Mutating a minibinder against a gammaproteobacterial putative transcriptional regulator

The target was a putative transcriptional regulator from Gammaproteobacteria: MDLGQRVARVKQQNIALKPKEFQLLLLLVQNQGRVFHRDELLNKIWGYEAFPSTRTVDNHILHLRQKLPSLNIETHRGVGYRLREEQK

The starting minibinder was: QASSSSRSKRRLMEIIHSAAANFHEQVLEEIEEALERGDEDEIREALEDLIEIGREYREPMEQLEREEREEQQQ

In silico complex, binder last:
Amino acid sequence: MDLGQRVARVKQQNIALKPKEFQLLLLLVQNQGRVFHRDELLNKIWGYEAFPSTRTVDNHILHLRQKLPSLNIETHRGVGYRLREEQK
Amino acid sequence: QASSSSRSKRRLMEIIHSAAANFHEQVLEEIEEALERGDEDEIREALEDLIEIGREYREPMEQLEREEREEQQQ
């Protein structure tokens, strides 16, 4: 049995995102180029019950950037975020 | 030009697939455990979760595939 090959495949196959990080990623991917307001992201991903802070959105964006450094997630200061389709 | 944008979309599809696979593996483990216990309700619930995960990412993936195809064909 070639354990070295199995370990390499497992490490390359899976990206461990938390559920809300995955939902945020999917929303941004479906709407590339669209600037989402932070309140809009909060409502769409976490729902409208008793607003958690928009800081929650910022933290999830930070985690997405850390886990997926090749993504071009732009900060639009005072507004929110967008995923750009950039190649460099 | 188009190939650069198409590679970006293919990379996004790979990322989504990898994340979804992680969730699928978790649910598959739950199914295996429920089978050992012989609990049909637990098995049914886990299968419903697996189906829901697939539905959640299917449309984003299909959209990226369409966009990639259109950019290559110009």
């Amino acid at each position: 049995m070639d354990l070295g090959q199995r370990v390499a495949r497992v490490k390359q196959q899976n990206i461990a995102l938390k559920p809300k990080e995955f939902q945020l990623l999917l929303l941004l991917v479906q709407n590339q180029g669209r600037v989402f307001h932070r309140d809009e992201l909060l409502n769409k991903i976490w729902g409208y019950e008793a607003f958690p802070s928009t800081r929650t959105v910022d933290n999830h964006i930070l985690h997405l950037r850390q886990k997926l450094p090749s993504l071009n997630i732009e900060t639009h200061r005072g507004v929110g975020y967008r995923l750009r389709e950039e190649q460099k | 030009q188009a190939s650069s944008s198409s590679r970006s979309k293919r990379r996004l599809m790979e990322i989504i697939h990898s994340a979804a696979a992680n969730f699928h593996e978790q649910v598959l483990e739950e199914i295996e455990e429920a089978l050992e216990r012989g609990d049909e309700d637990e098995i049914r619930e886990a299968l419903e979760d697996l189906i829901e995960i697939g539905r959640e990412y299917r449309e984003p993936m299909e959209q990226l595939e369409r966009e990639e195809r259109e950019e290559q064909q110009q």

All structures and binding effects described here were computed, and none was measured.

The first candidate carried S18T+E67K. Binder Ser18, in helix 1, hydrogen-bonded to the target backbone at Gln13, Asn14 and Ile15, while Glu67, in helix 2, only grazed target Gln32. The pair was predicted to be severely damaging, so the starting design remained the baseline. No reliable bound structure emerged. A branched threonine may fit poorly against that target loop, but the charge reversal could equally have been responsible.

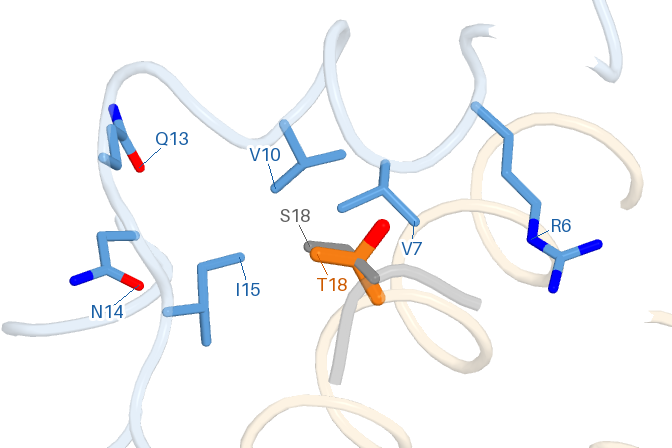
S18T near target Gln13, Asn14 and Ile15, with the old side chain gray, the new one orange and target residues blue. Throughout, dashed lines are the polar contacts of just the one model drawn; the discussion ignores those that don't recur across predictions.

Next came I16V+N22Y, both in helix 1. Ile16 rested on the target's hydrophobic Phe22, Leu26 and Val29, and Asn22 lay against target Asn14. The prediction was that this would be highly damaging, and the binder could not be placed with confidence. Valine may have underfilled the hydrophobic patch, or tyrosine may have crowded the loop.

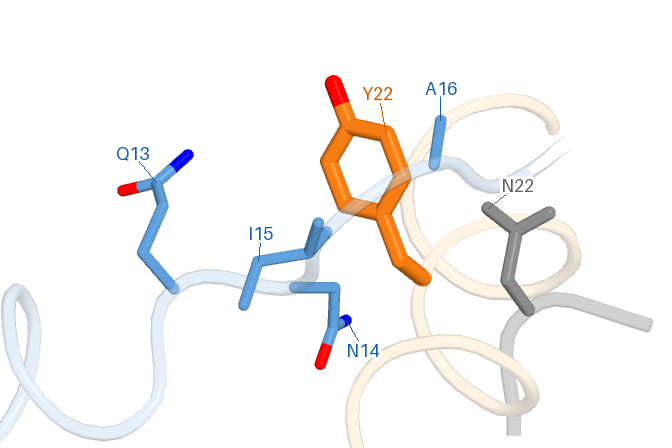
N22Y beside target Asn14, Ile15 and Ala16.

S18G, on its own, removed the serine side chain that bonded to the backbone of target Gln13, Asn14 and Ile15. It was predicted to be tolerated, with essentially no change, and was not kept. Gly18 made a backbone-to-backbone hydrogen bond with target Ile15, and binder Leu12 picked up target Val29. The serine's bonds were apparently replaceable, perhaps because glycine let the main chain approach the loop.

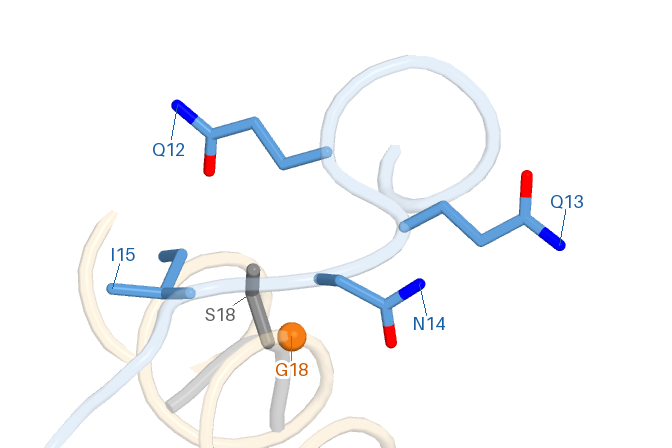
S18G near target Gln13, Asn14 and Ile15, with the old binder laid onto the new pose.

S5A+A20E changed two helix 1 residues with only glancing contacts, Ser5 to target Glu85 and Ala20 to target Phe22. This candidate was predicted to be severely damaging and gave no trustworthy complex. A carboxylate forced against an aromatic ring is a plausible cause, although neither mutation was tested alone.

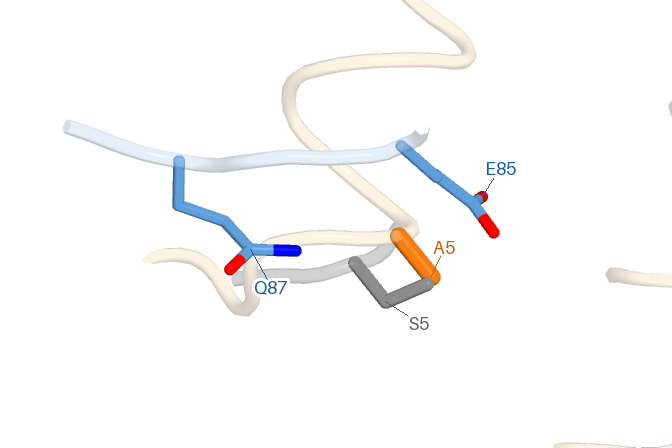
S5A near target Glu85 and Gln87, with the variant laid onto the earlier design's pose.

Another candidate combined S8G+I15V+E59D. Binder Ile15 sat against the target's Ile15 and Leu68, whereas Ser8 brushed target Glu85 and Glu86, and Glu59 brushed target Gln30. Together the mutations were predicted to be very damaging, leaving the binding mode uncertain. Glycine could have loosened helix 1, and the shorter valine could have lost hydrophobic contact.

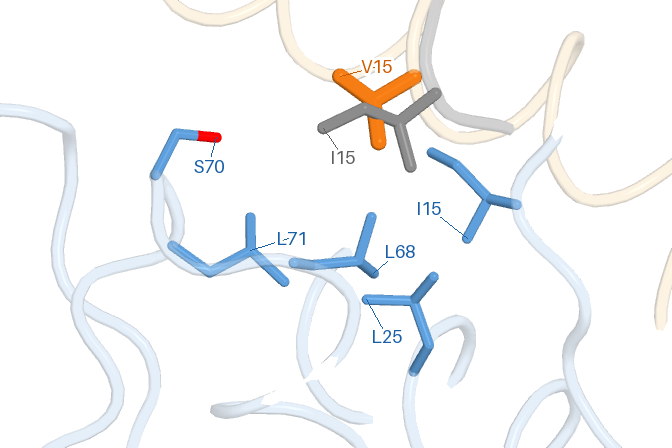
Binder I15V among target Ile15, Leu25, Leu68 and Leu71.

R11M replaced a helix 1 arginine that only just reached target Ser70. It was predicted to be advantageous and became the baseline. Met11 settled against Ser70, while binder Leu12 gained contact with target Val29 and binder Phe23 with target Leu17. An uncharged, flexible side chain probably suited this loop, where the target's Leu68 and Leu71 lie nearby.

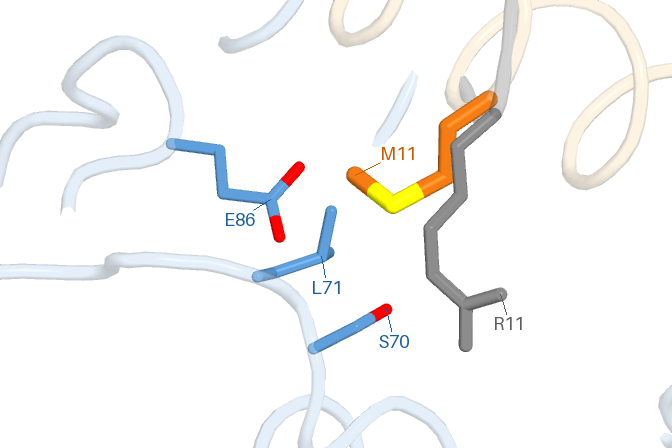
R11M beside target Ser70, Leu71 and Glu86.

On that background came K9R+A20S+E67K. Lys9 formed a salt bridge with target Glu85, Ala20 lightly touched target Phe22, and Glu67 had no lasting contact. The combination was predicted to be severely damaging, with no dependable structure to inspect. Both a polar residue at position 20 and E67K had appeared in earlier losses, so either was suspect, and the arginine could not be cleared.

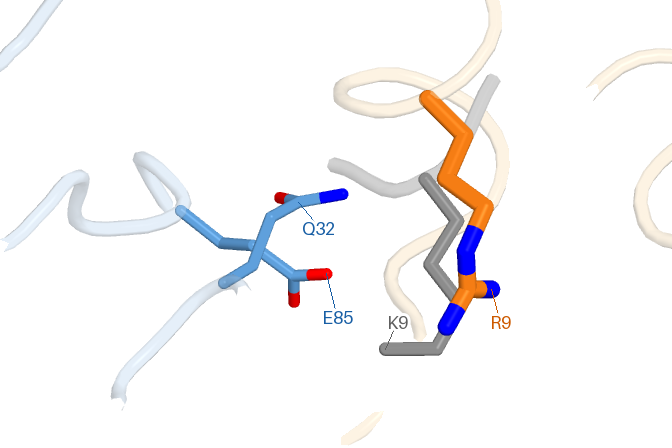
K9R near target Gln32 and Glu85.

E59F put an aromatic ring in helix 2, where glutamate had skimmed target Gln30. The single change was predicted to be highly damaging. Phe59 did lie against Gln30, and binder Ala20 met target Phe22, but binder Lys9 lost its salt bridge and binder Phe23 left target Leu17 and Lys18. The bulky ring may have shifted the binder, buying local contact at the expense of distant ones.

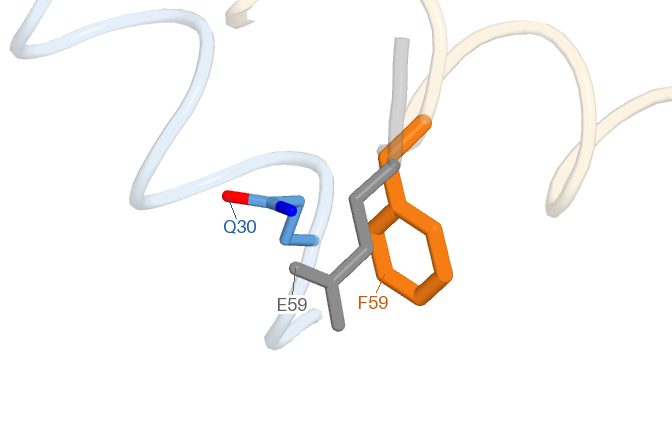
E59F next to target Gln30.

In S4P+E56M, Ser4 near the N terminus had no stable partner, while Glu56 in helix 2 touched and hydrogen-bonded to target Gln23. Predicted to be advantageous, this pair joined R11M in the baseline. Met56 spread across target Gln23, Leu26 and Leu27, and Pro4 grazed target Lys88. Binder Ala20, Asp49 and Glu52 gained contacts with target Phe22, Pro19 and Gln23 respectively, although some contacts with target Asn14, Leu17 and Lys18 disappeared. Methionine reaching the two leucines is the likelier explanation, but proline's share was not separated.

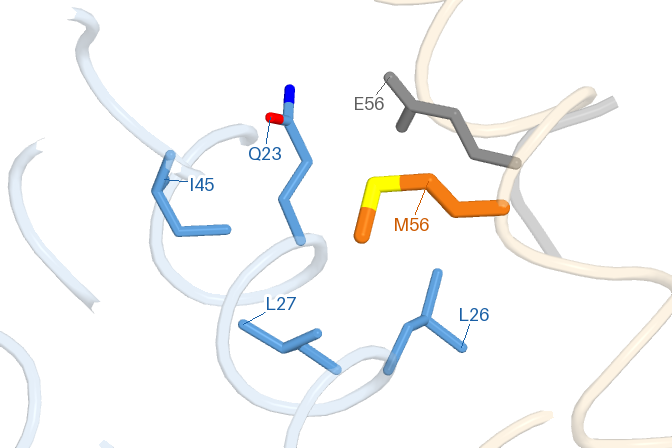
E56M with target Gln23, Leu26 and Leu27.

P4T+M56Y+L64S revisited both positions and added a third. Pro4 had its faint contact with target Lys88, Met56 covered target Gln23, Leu26 and Leu27, and Leu64 leaned on target Val29. The result was predicted to be severely damaging, and no convincing complex formed. Serine probably gave up the hydrophobic contact with Val29, and tyrosine may have been too large for its site.

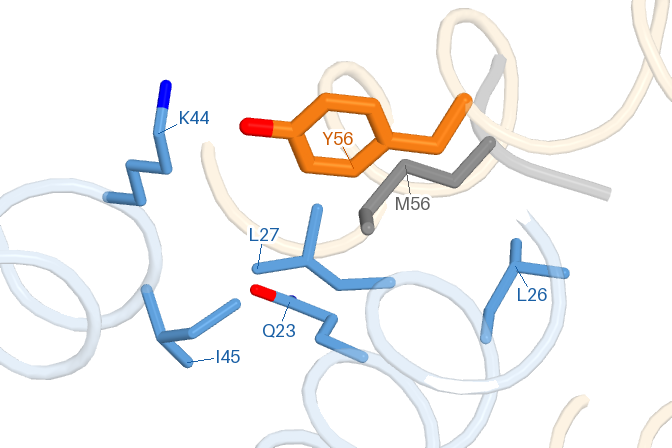
M56Y with target Gln23, Leu26, Leu27 and Ile45.

N22V altered a binder asparagine that by then lay against target Ile15 and Ala16. The mutation was predicted to be very damaging. Val22 kept only Ala16. In helix 2, Pro60 and Gln63 gained contacts with target Leu26 and Gln30, but Asp49 lost its packing on target Pro19, as did Glu52 and Ile53 on target Gln23. This suggested that the binder had rocked. Along with the earlier tyrosine candidate, it hinted that a small polar residue suits position 22.

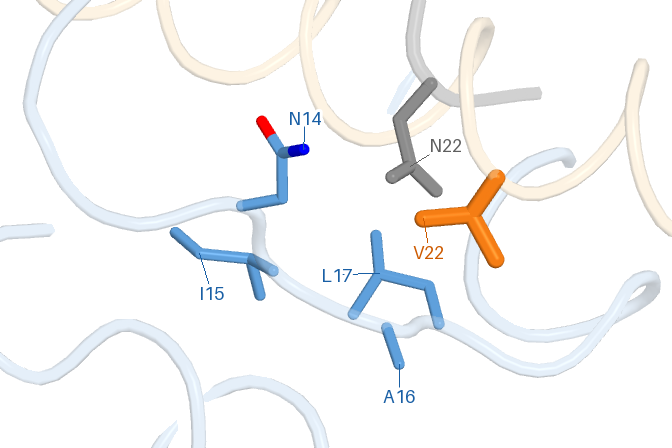
N22V beside target Asn14, Ile15, Ala16 and Leu17.

S8Q+A19I+P60V involved both helices. Ser8 scarcely reached target Glu86, Ala19 sat on target Leu17 and Phe22, and Pro60 touched target Gln30. The trio was predicted to be advantageous, and all three entered the baseline. Gln8 hydrogen-bonded to the backbone of target Arg84 and Glu86, Ile19 added target Ile15, and Val60 added target Leu26 and Val29. Binder Ser3 and Ser5 also engaged the target's C-terminal tail, while binder Asn22 lost its loop packing. Fuller hydrophobic packing, new backbone bonds and removal of a proline from helix 2 could all have contributed.

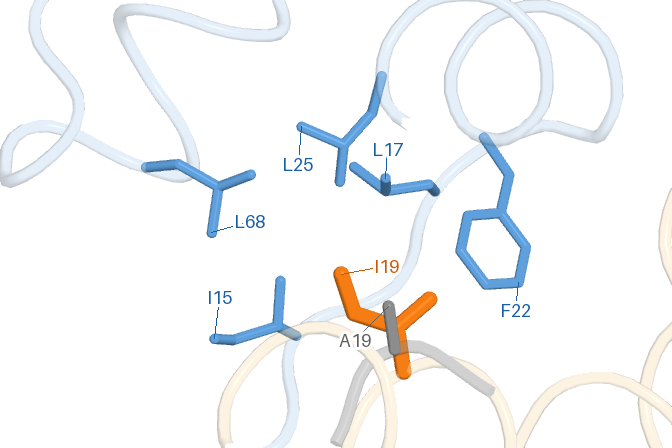
A19I among target Ile15, Leu17, Phe22 and Leu25.

I16M+I53V exchanged two isoleucines: Ile16 on target Phe22, Leu26 and Val29, and Ile53 on target Pro19, Phe22 and Gln23. The exchange was predicted to be tolerated, with no real gain, and the baseline stood. Met16 let go of target Phe22 and Val53 of target Pro19, while binder Tyr57 gained target Leu26. These sites seemed to accept other hydrophobic residues, possibly because a neighbor compensated.

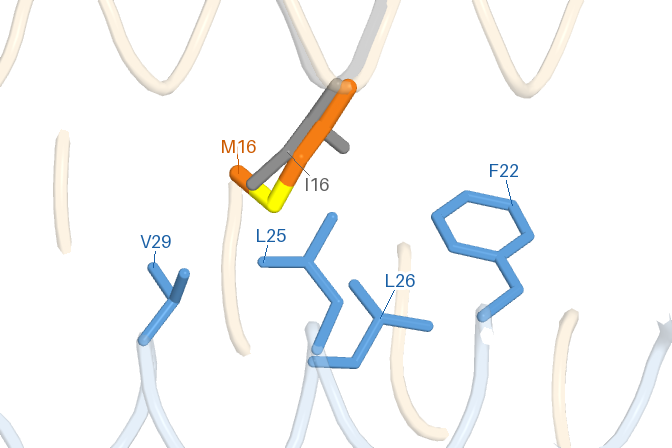
I16M facing target Phe22, Leu26 and Val29.

E71K reversed the charge of a helix 2 residue that lay against target Lys88. This was predicted to be damaging. Lys71 found no steady partner, and binder Ser3 and Ser5 lost their hold on target Gln87 and Lys88. Repulsion between the two lysines may have displaced the tail.

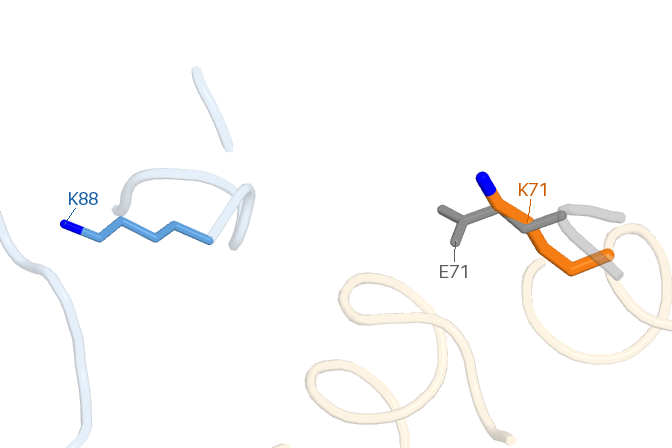
E71K near target Lys88.

In E14I+D49F, Glu14 had no persistent target contact, while Asp49 touched target Pro19, formed a salt bridge with target Lys20 and hydrogen-bonded to target Gln23. The candidate was predicted to be damaging and was dropped. Phe49 retained only the Pro19 contact, which binder Ile53 lost, and Ile14 stayed out of the interface. Losing the aspartate's polar bonds was the probable cost, though an effect of E14I could not be excluded.

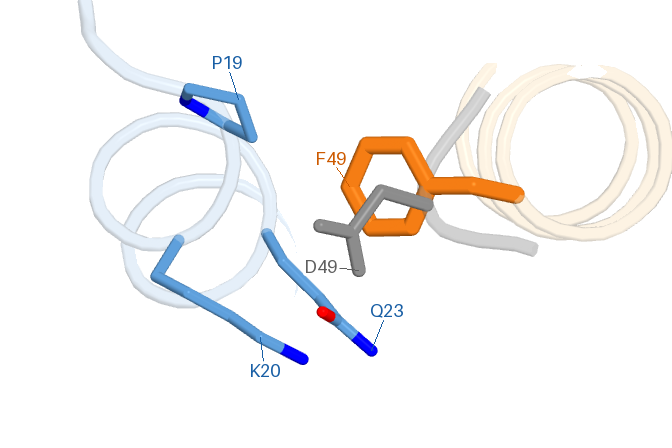
D49F beside target Pro19, Lys20 and Gln23.

M56H+E59S changed the methionine covering target Gln23, Leu26 and Leu27 and the glutamate that now hydrogen-bonded to target Gln30. Together they were predicted to be tolerated, about level with the baseline, and were not adopted. His56 kept both leucines and took over the bond to Gln30, which Ser59 hardly reached. Binder Asp49 lost its polar bonds, but new hydrogen bonds from Asn22 to target Ile15 and from Glu52 to target Gln23 may have offset that.

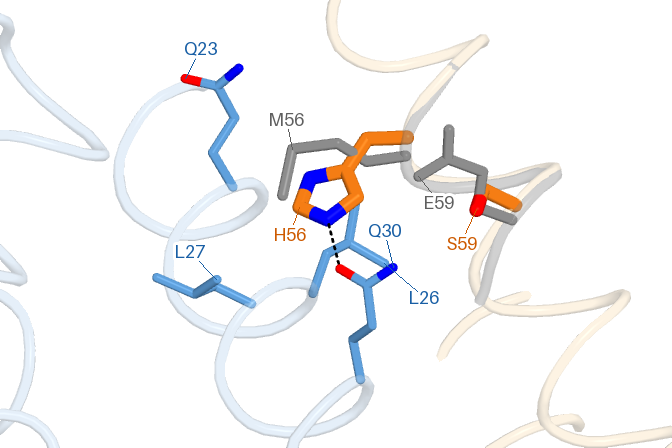
M56H+E59S with target Gln23, Leu26, Leu27 and Gln30.

The best design overall carried S4P+S8Q+R11M+A19I+E56M+P60V and was predicted to bind far better than the start, with a confidently modelled interface. Its sequence was: QASPSSRQKRMLMEIIHSIAANFHEQVLEEIEEALERGDEDEIREALEDLIEIGRMYREVMEQLEREEREEQQQ

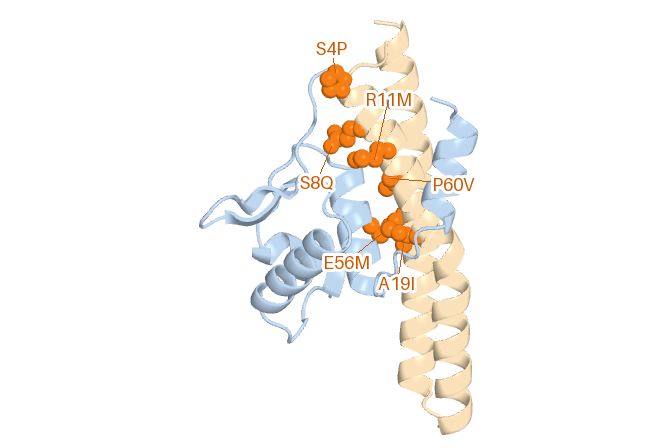
The whole final complex, with the target pale blue, the binder pale orange and side chains that differ from the start as orange spheres.

For this target, the predictions favored hydrophobic coverage of the helix face bearing Phe22, Leu26 and Val29 and of the loops beside it. Binder Leu12, Ile15, Ile16, Ile19, Ala20 and Phe23 supplied that from helix 1, and Ile53, Met56, Val60 and Leu64 from helix 2. Positions 16 and 53 accepted other nonpolar side chains, position 56 accepted a histidine that still covered the target's leucines, and position 11 did better with methionine than arginine.

Around that core, the predictions favored matched polar partners: binder Asp49 for target Lys20 and Gln23, binder Glu59 and Gln63 for target Gln30, and binder Ser5, Gln8 and Glu71 for the target's tail. They argued most directly against valine at binder position 22, phenylalanine at 59 and lysine at 71. Less certainly, because the mutations came in groups, they disfavored polar residues at 20 and 64, valine at 15 or 16, phenylalanine at 49 and lysine at 67.